# Designing a minibinder against a bacterial thioesterase domain-containing protein

Target sequence (possibly one domain of the full protein): MNEIIPAAPGTPDKPYFGIDIPLMRLLGLQPVHMEEGLCRTRLPANPNVVNSRGDVHGGTLMAVLDFTLSGAARSHAPLETGVITIDMSTHFLSAARGELTFEARIMRRGAKIAFCEGEARDATGTLCCVARASFKLVKLVGGD

Starting minibinder, 87 residues: SDSLSLDATVDIDGEPIEIFAAVRVLSEDDDGVALYSADAPAYPDESDDDNVAVVNVDVPNLPRSDDSLRAVALLAIELVRAAYAAQ

Here is the predicted structure of the unmutated complex.
């Protein structure tokens, strides 16, 4: 693998770029990369989230996109900034099967609101879905 | 172009509100007729984050063109203006 994964903020108890998200842990989501304005994640093939044809459920795709988009939104200060999702739109373009990669970028950040765009692709590079979301930026609570 | 982003500022009862509209082509048929999706969040200033509005609209059956991208972006901006005016 030629990809260099930069040091992500995180610990064993906060593995998702400085926070813990039990749903993402349950899904087996892998944090891949975060830099200002960008977040990437990877969802390995998971037989527990597919229909009878092997297609990943849209709700699972939306959950991972929400997390990955929120990662882009808080990427400037991931140890100090959390989010509340205001809204998210998702368009499902092709069946999603096997390992999926997700990438999200900030489109615009205001003082308290970030607007992001993201996508999911399969291992062949096929664009499976796209999403956009707005987030209210909040201070992370409970940091130790 | 497959996408377009526009910044706008609209005046609502003397208050300037910033809007960011982002439009993309979702699909196109063989006749050059396309489906567009626009999202337009409005960013109030630092006063009250409860006054956030977001518009999402899909616009089918337009020609695949840059003019259509712009028209859909402007539509989304006008929908945000209308949402604030209804308050």
């Amino acid at each position: 693998m030629n990809e260099i994964i930069p040091a992500a903020p995180g610990t064993p108890d906060k593995p998702y770029f400085g926070i813990d998200i039990p749903l993402m842990r349950l899904l087996g989501l892998q944090p891949v990369h975060m830099e200002e304005g960008l977040c990437r994640t990877r969802l390995p093939a998971n037989p527990n989230v597919v229909n009878s044809r092997g297609d990943v459920h849209g709700g699972t795709l939306m959950a991972v996109l929400d997390f990955t988009l929120s990662g882009a939104a808080r990427s400037h200060a991931p140890l100090e900034t959390g989010v509340i999702t205001i809204d998210m739109s998702t368009h499902f373009l092709s069946a999603a099967r096997g390992e999926l990669t997700f990438e999200a970028r900030i489109m615009r950040r205001g003082a308290k609101i970030a607007f992001c765009e993201g996508e999911a692709r399969d291992a062949t590079g096929t664009l499976c879905c796209v999403a956009r979301a707005s987030f209210k930026l909040v201070k992370l609570v409970g940091g130790d | 172009s497959d996408s377009l982003s526009l910044d706008a500022t609209v005046d609502i009862d003397g208050e300037p509100i910033e809007i960011f509209a982002a439009v993309r082509v979702l699909s196109e048929d063989d006749d050059g007729v396309a489906l567009y999706s626009a999202d337009a969040p409005a960013y109030p200033d630092e006063s009250d984050d409860d006054n956030v509005a977001v518009v999402n609209v899909d616009v089918p059956n337009l020609p695949r063109s840059d003019d259509s991208l712009r028209a859909v972006a402007l539509l989304a901006i006008e929908l945000v203006r209308a949402a604030y005016a209804a308050q």

The site is mostly a face of β-strands. Target Met107, Ile113 and Phe115 offer a hydrophobic patch, accompanied by the basic Arg108, Arg132 and Lys136, the acidic Asp87, Glu117 and Glu119, and the polar Ser89 and His91. The target's Gly110, Ala111 and Lys112 form a loop between strands.

The starting binder meets this face with its own strands. Its Phe20, Ala22, Pro41, Tyr43 and Val52 cover the hydrophobic patch. Binder Asp7 and Glu18 form salt bridges with target Arg108, while binder Arg24, Asp39 and Asp49 pair with target Glu117, Arg132 and Lys136, respectively.

All structures and binding effects here are a prediction model's best guesses, not measurements. Each mutant is made from the running best and compared with it.

## F20G and E46G

The predicted effect of F20G with E46G on binding is negative. Binder Phe20, on strand 2, lies against target Met107, Arg108 and Phe115, whereas the binder's loop residue Glu46 has no lasting contact. The model cannot place the mutant reliably, so there are no new contacts to read. Glycine removes the ring and is a poor strand former, which makes F20G the likelier cause, although the pair does not isolate it. The starting design stays.

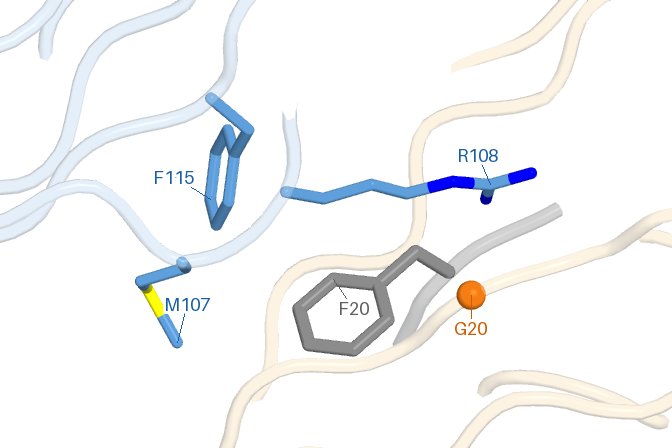
F20G beside target Met107, Arg108 and Phe115, with the old side chain in gray, the new residue in orange and target residues in blue. In every panel, a dashed line is a polar contact in that particular model; the description keeps to bonds found in a majority of the models.

## E18S

E18S in the binder is expected to raise affinity for the target. Glu18, on strand 2, forms a salt bridge with target Arg108, which serine only grazes. Binder Tyr43 also stops packing against that arginine. Elsewhere, binder Ala22 gains packing with target Arg132 and binder Asp50 pairs with target Lys136, though binder Asp39 comes near the like-charged target Asp87.

The lost bridge may be cheap because binder Asp7 already pairs with the same arginine. E18S is carried forward.

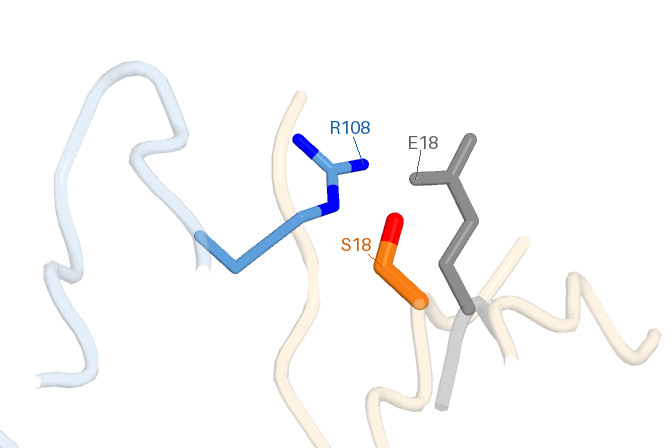
E18S next to target Arg108.

## D45Q, D48W and D58L

Under D45Q, D48W and D58L, predicted affinity for the target goes down. In the binder's loop, Asp45 rests on target Gly110 and hydrogen-bonds to the backbone of target Ala111, while Asp48 just brushes target Lys112. Binder Asp58, on strand 4, both packs and hydrogen-bonds with target His91.

No dependable binding mode emerges for the mutant. Replacing these short acidic side chains could disrupt their hydrogen bonds and reduce attraction to the site's basic residues, but the blame cannot be divided. None is kept.

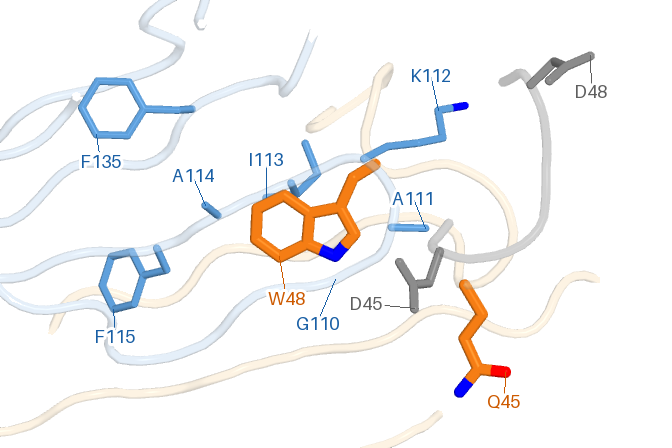
D48W and D45Q, with the mutant laid onto the earlier design's pose, near target Gly110 through Phe115 and Phe135.

## D45P

The modelled consequence of D45P is weakened binding. Proline gives up the binder loop's contacts at this position with target Gly110 and Ala111. Binder Tyr43 picks up packing against target Arg108 and Gly110, and binder Ala22 trades packing with target Arg132 for Met107, but this apparently does not compensate.

Proline has no side chain hydrogen-bond acceptor and restricts the backbone, and either could matter here. Asp45 stays.

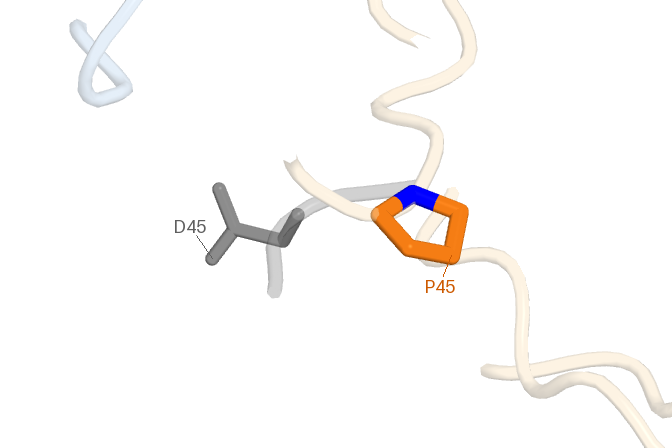
D45P, with the old binder laid onto the new pose and no target residue close enough to draw.

## V33N and P41V

Set V33N with P41V against the running best, and the predicted binding advantage goes to the mutant. Both sit on binder strand 3. Position 33 has no persistent target contact as either residue, while Val41 lies against target Phe115 as the proline does. Binder Asp7 gains packing with target Arg108, and binder Pro44 gains a backbone hydrogen bond to target Lys112. Binder Ala22 loses its backbone bond to target Arg132.

Valine suits a strand much better than proline, so improved strand geometry is plausible, though V33N may contribute too. Both are carried forward.

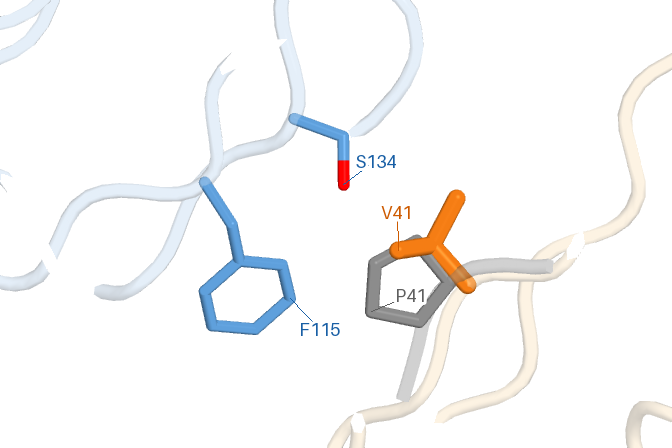
P41V with target Phe115 and Ser134.

## D39S

The model's output for D39S is improved binding to the target. Binder Asp39, on strand 3, looks well connected: it forms a salt bridge with target Arg132, hydrogen-bonds to target Ser89 and leans on target Phe115. However, it also sits near the target's negative Asp87.

Serine keeps the contact with Phe115 and hydrogen-bonds to Arg132 without bringing a charge. Relief of repulsion probably outweighs the losses, which include binder Ala22's packing against that arginine. It pays to check a salt bridge's neighbours before assuming it helps. D39S joins the running best.

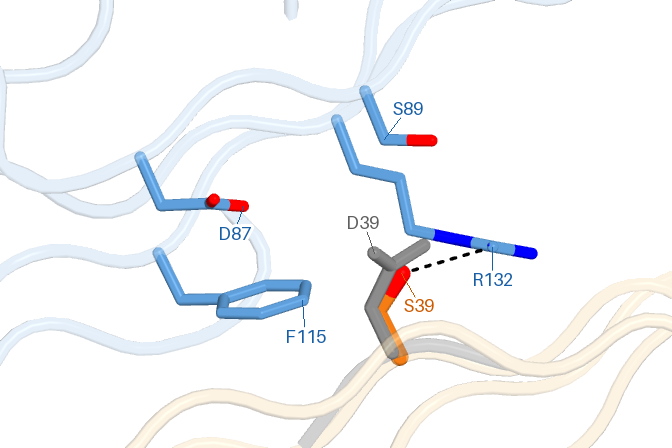
D39S among target Asp87, Ser89, Phe115 and Arg132.

## I12L and F20N

The computed effect of I12L with F20N on binding is strongly negative. Binder position 12, on strand 1, has no stable target contact before or after. Binder Asn20 still meets target Arg108 and Phe115 but no longer reaches Met107. Hydrogen bonds also disappear from binder Tyr43, Pro44 and Asp45 to target Arg108, Lys112 and Ala111, respectively.

That pattern suggests a disturbance spreading to the binder's loop, beyond the substituted positions. Neither substitution is kept.

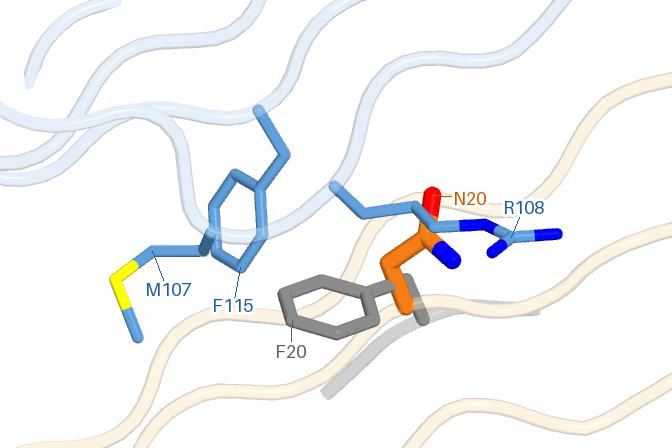
F20N in the I12L-containing mutant, with target Met107, Arg108 and Phe115.

## F20N

F20N alone is expected to lower affinity for the target sharply. Without the binder's aromatic ring against target Met107, Arg108 and Phe115, the model finds no convincing placement. The damage therefore does not require I12L. In this background, a small polar amide seems a poor replacement for the ring on a hydrophobic patch. The running best is unchanged.

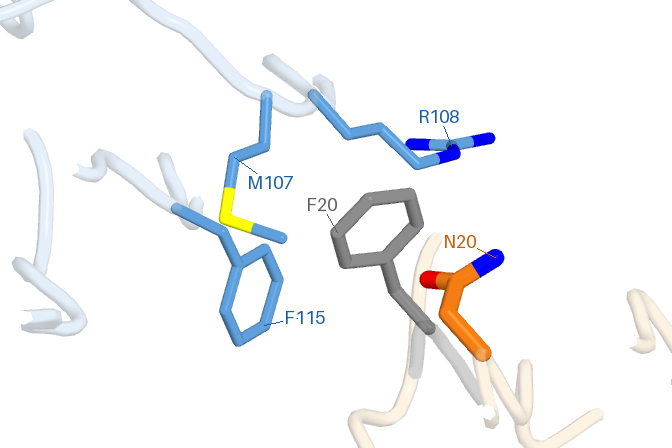
F20N alone, with target Met107, Arg108 and Phe115.

## F20N, P44N and A71S

Under F20N, P44N and A71S together, predicted affinity goes up. Binder Asn20 again touches target Arg108 and Phe115 and misses Met107. In the binder's loop, Asn44 retains the backbone hydrogen bond to target Lys112, and position 71, in the binder's helix, stays out of steady contact. Binder Ala22 and Ser39 gain packing against target Arg132, and binder Asp49 gains a salt bridge with target Lys112. Binder Tyr43 loses its hydrogen bond to target Arg108.

The outcome of F20N thus depends on its company. Removing the proline may let the loop settle more favorably, but nothing separates P44N from A71S or shows that Asn20 itself helps. All three are carried forward.

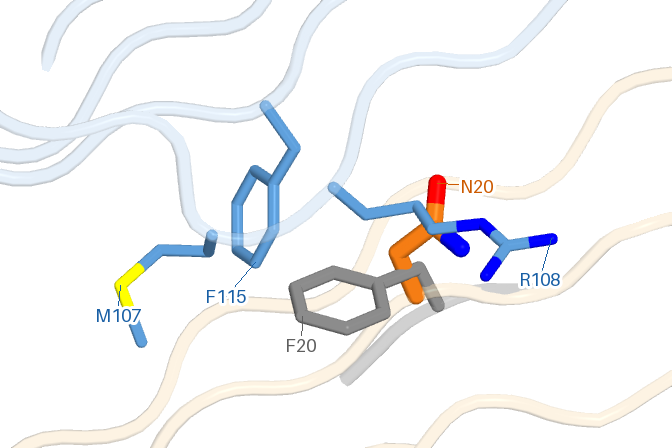
F20N in the mutant with P44N and A71S, beside target Met107, Arg108 and Phe115.

## A8V

The predicted consequence of A8V is roughly preserved binding. Neither alanine nor valine at this position on binder strand 1 engages the target consistently, and the extra bulk appears to be tolerated. The running best keeps Ala8.

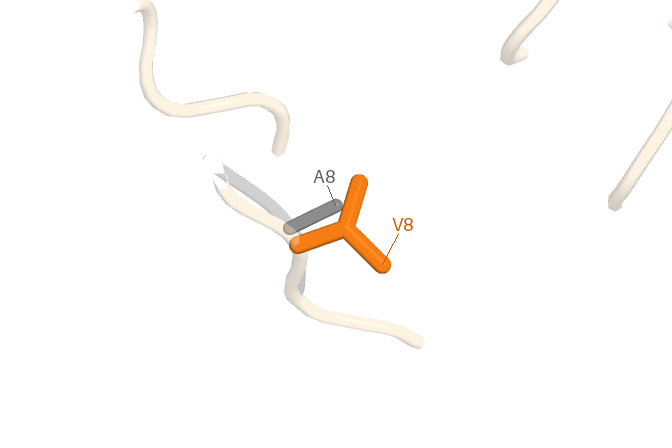
A8V, with no target residue near enough to draw.

## D49S and N56R

Comparing D49S plus N56R with the running best, predicted binding heavily favors the running best. In the binder's loop, Ser49 keeps the backbone hydrogen bond to target Lys112 but loses the salt bridge. On binder strand 4, Asn56 hydrogen-bonds to target Asp87 and rests against target Ser89. Arginine forms a salt bridge with the former and adds a hydrogen bond to the latter.

Those new contacts look attractive, yet they do not rescue the mutant. The cost could lie in the lost loop charge, in fitting a long, flexible arginine, or both. The pair is dropped.

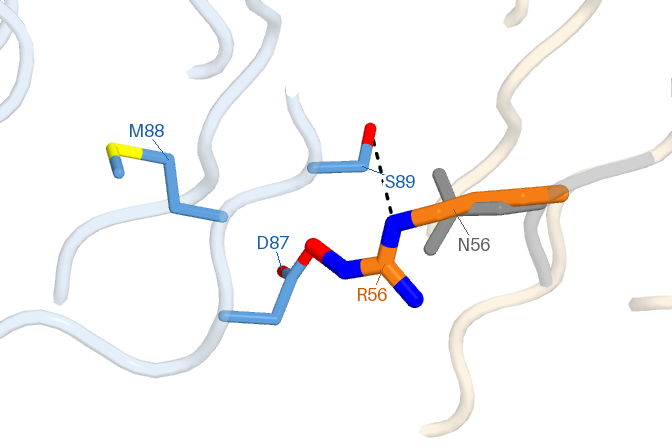
N56R with target Asp87, Met88 and Ser89.

## P60A

For P60A, the model returns severely impaired binding. Position 60, on binder strand 4, has no sustained target contact as proline or alanine. Elsewhere, binder Arg24 loses a salt bridge with target Glu119 and approaches the like-charged target Arg132, while binder Asn56 stops packing against target Ser89.

Direct contacts do not explain this result. The proline may hold a backbone shape that positions other residues, and it stays.

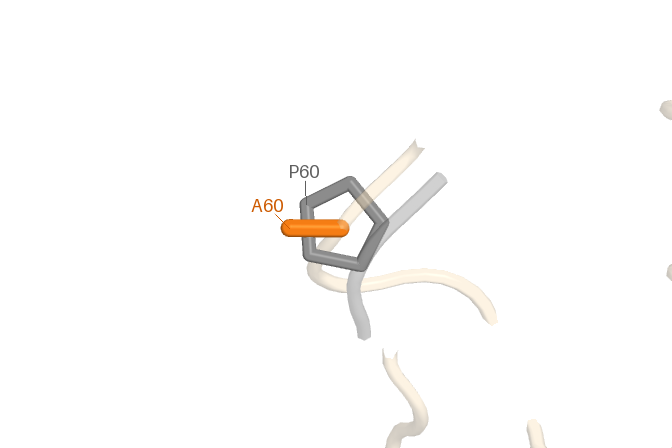
P60A, with no target residue within drawing range.

## D45E and N56S

The effect of D45E with N56S on binding is predicted to be strongly negative. In the binder's loop, Glu45 keeps the packing with target Gly110 and Ala111 and the bond to the Ala111 backbone, but loses aspartate's hydrogen bond to the target Lys112 backbone. On binder strand 4, Ser56 loses the hydrogen bond to target Asp87 and hardly reaches target Ser89.

Both substitutions preserve charge, so reach is a likely issue: one side chain gets longer and the other shorter. Their shares of the loss are unknown, and neither is kept.

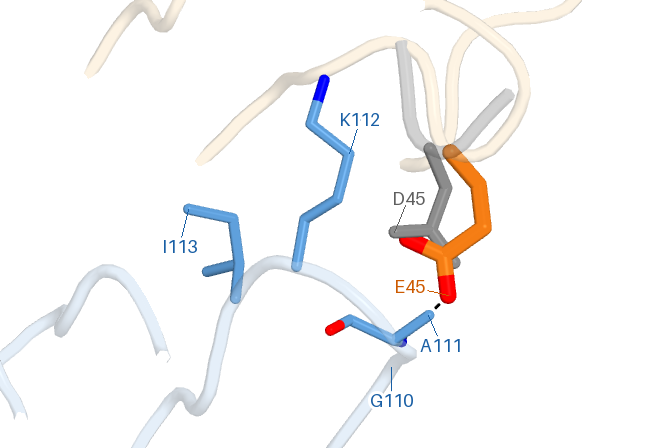
D45E alongside target Gly110, Ala111, Lys112 and Ile113.

## A21F

A21F in the binder is expected to lower affinity for the target. Ala21, on strand 2, only skims target Phe115, and phenylalanine gains no firmer contact. Binder Val52 meanwhile loses its packing against target Ile86.

Side chains alternate sides along a strand, so with binder positions 20 and 22 facing the target, this ring probably points into the binder and may crowd it. Ala21 stays.

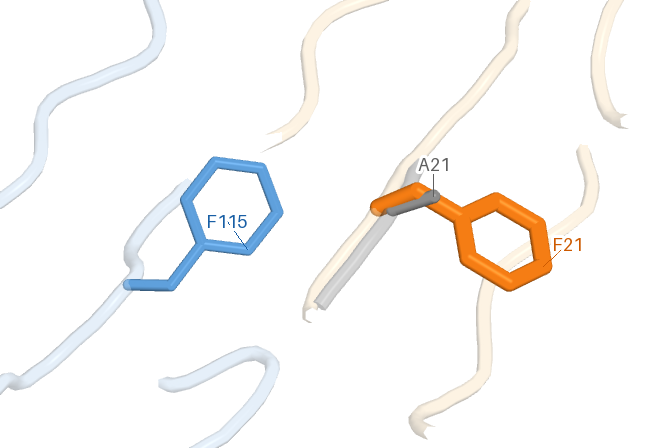
A21F with target Phe115.

## R24Y, S37E and D58F

Under R24Y, S37E and D58F, computed affinity falls steeply. In the running best, binder Arg24 on strand 2 pairs with target Glu117 and Glu119 and lies against target Val130. Binder Ser37 on strand 3 makes backbone and side chain hydrogen bonds to target Arg132, and binder Asp58 on strand 4 bonds to target His91.

The mutant has no trustworthy docked structure. Tyrosine cannot replace the salt bridges, phenylalanine cannot replace the hydrogen bond, and glutamate may be repelled by the target's acids. Any of these could contribute, and all three are dropped.

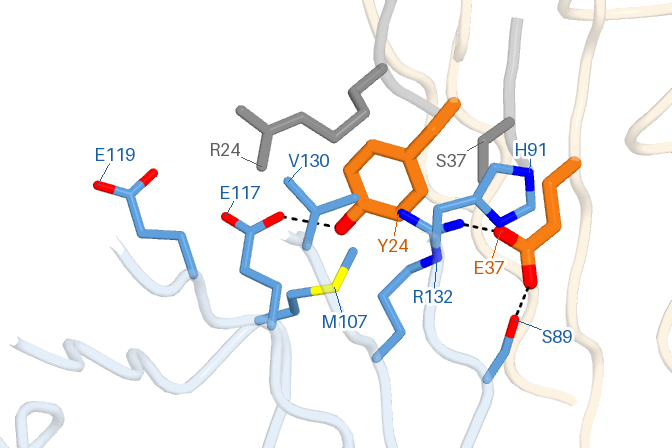
R24Y and S37E among target Ser89, His91, Met107, Glu117, Glu119, Val130 and Arg132.

## D45P next to Asn44

The modelled consequence of D45P in this background is greatly weakened binding. Binder Asp45 now nestles against target Gly110 and Ala111 and hydrogen-bonds to the backbones of target Ala111 and Lys112. Proline makes only glancing contact with that lysine. Binder Tyr43 gains packing against it, but binder Asp49 loses its salt bridge to it.

The penalty is larger than for the earlier D45P, plausibly because the loop now has more to lose. Asp45 stays.

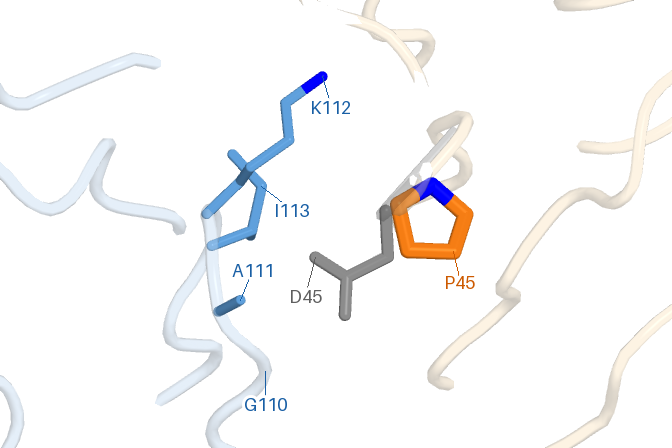
D45P with target Gly110, Ala111, Lys112 and Ile113.

## The resulting design

The overall best carries E18S, F20N, V33N, D39S, P41V, P44N and A71S. It is predicted to bind far better than the starting design, and its interface is modelled with confidence.

Final sequence: SDSLSLDATVDIDGEPISINAAVRVLSEDDDGNALYSASAVAYNDESDDDNVAVVNVDVPNLPRSDDSLRSVALLAIELVRAAYAAQ

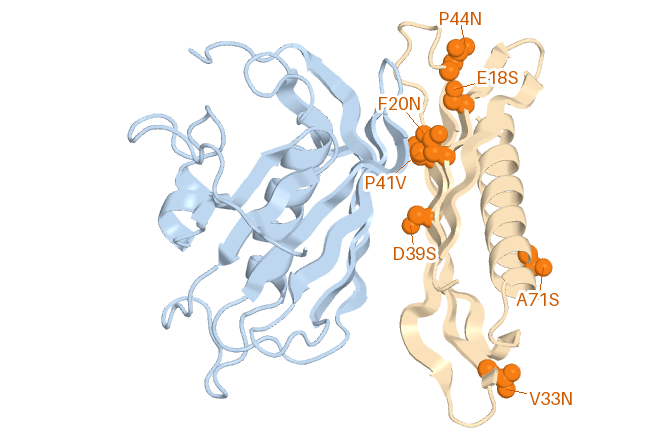
The whole final complex, with the target in pale blue, the binder in pale orange and side chains that differ from the start as orange spheres.

## What this target wants from a binder

The predictions favor nonpolar cover over target Ile113 and Phe115, supplied here by binder Ala22, Val41 and Tyr43. Beside it, they prefer neutral serine to aspartate at binder position 39, where serine bonds to target Arg132 without repelling target Asp87. Serine also beats glutamate at binder position 18. Binder position 20 accommodates phenylalanine, with asparagine faring well only alongside P44N and A71S.

Around that centre, the favored design has closely fitted polar contacts. Binder Asp45 holds the backbone of the target's loop, supported by backbone bonds from binder Asn44, Ser47 and Asp49 to target Lys112. Binder Asp49 and Asp50 pair with target Lys112 and Lys136, and binder Arg24 with target Glu117 and Glu119. Binder Ser37, Asn56 and Asp58 hydrogen-bond to target Arg132, Asp87 and His91, respectively. Much of the evidence for these comes from combined substitutions or contacts alone, so their individual worth is uncertain.

In the binder, the predictions argue against proline at 45, a bulky ring at 21 and replacing Pro60 with alanine. More tentatively, they disfavor glycine at 20, aromatics at 24 and 58, removing the charge at 49, and changing side chain length at 45 or 56.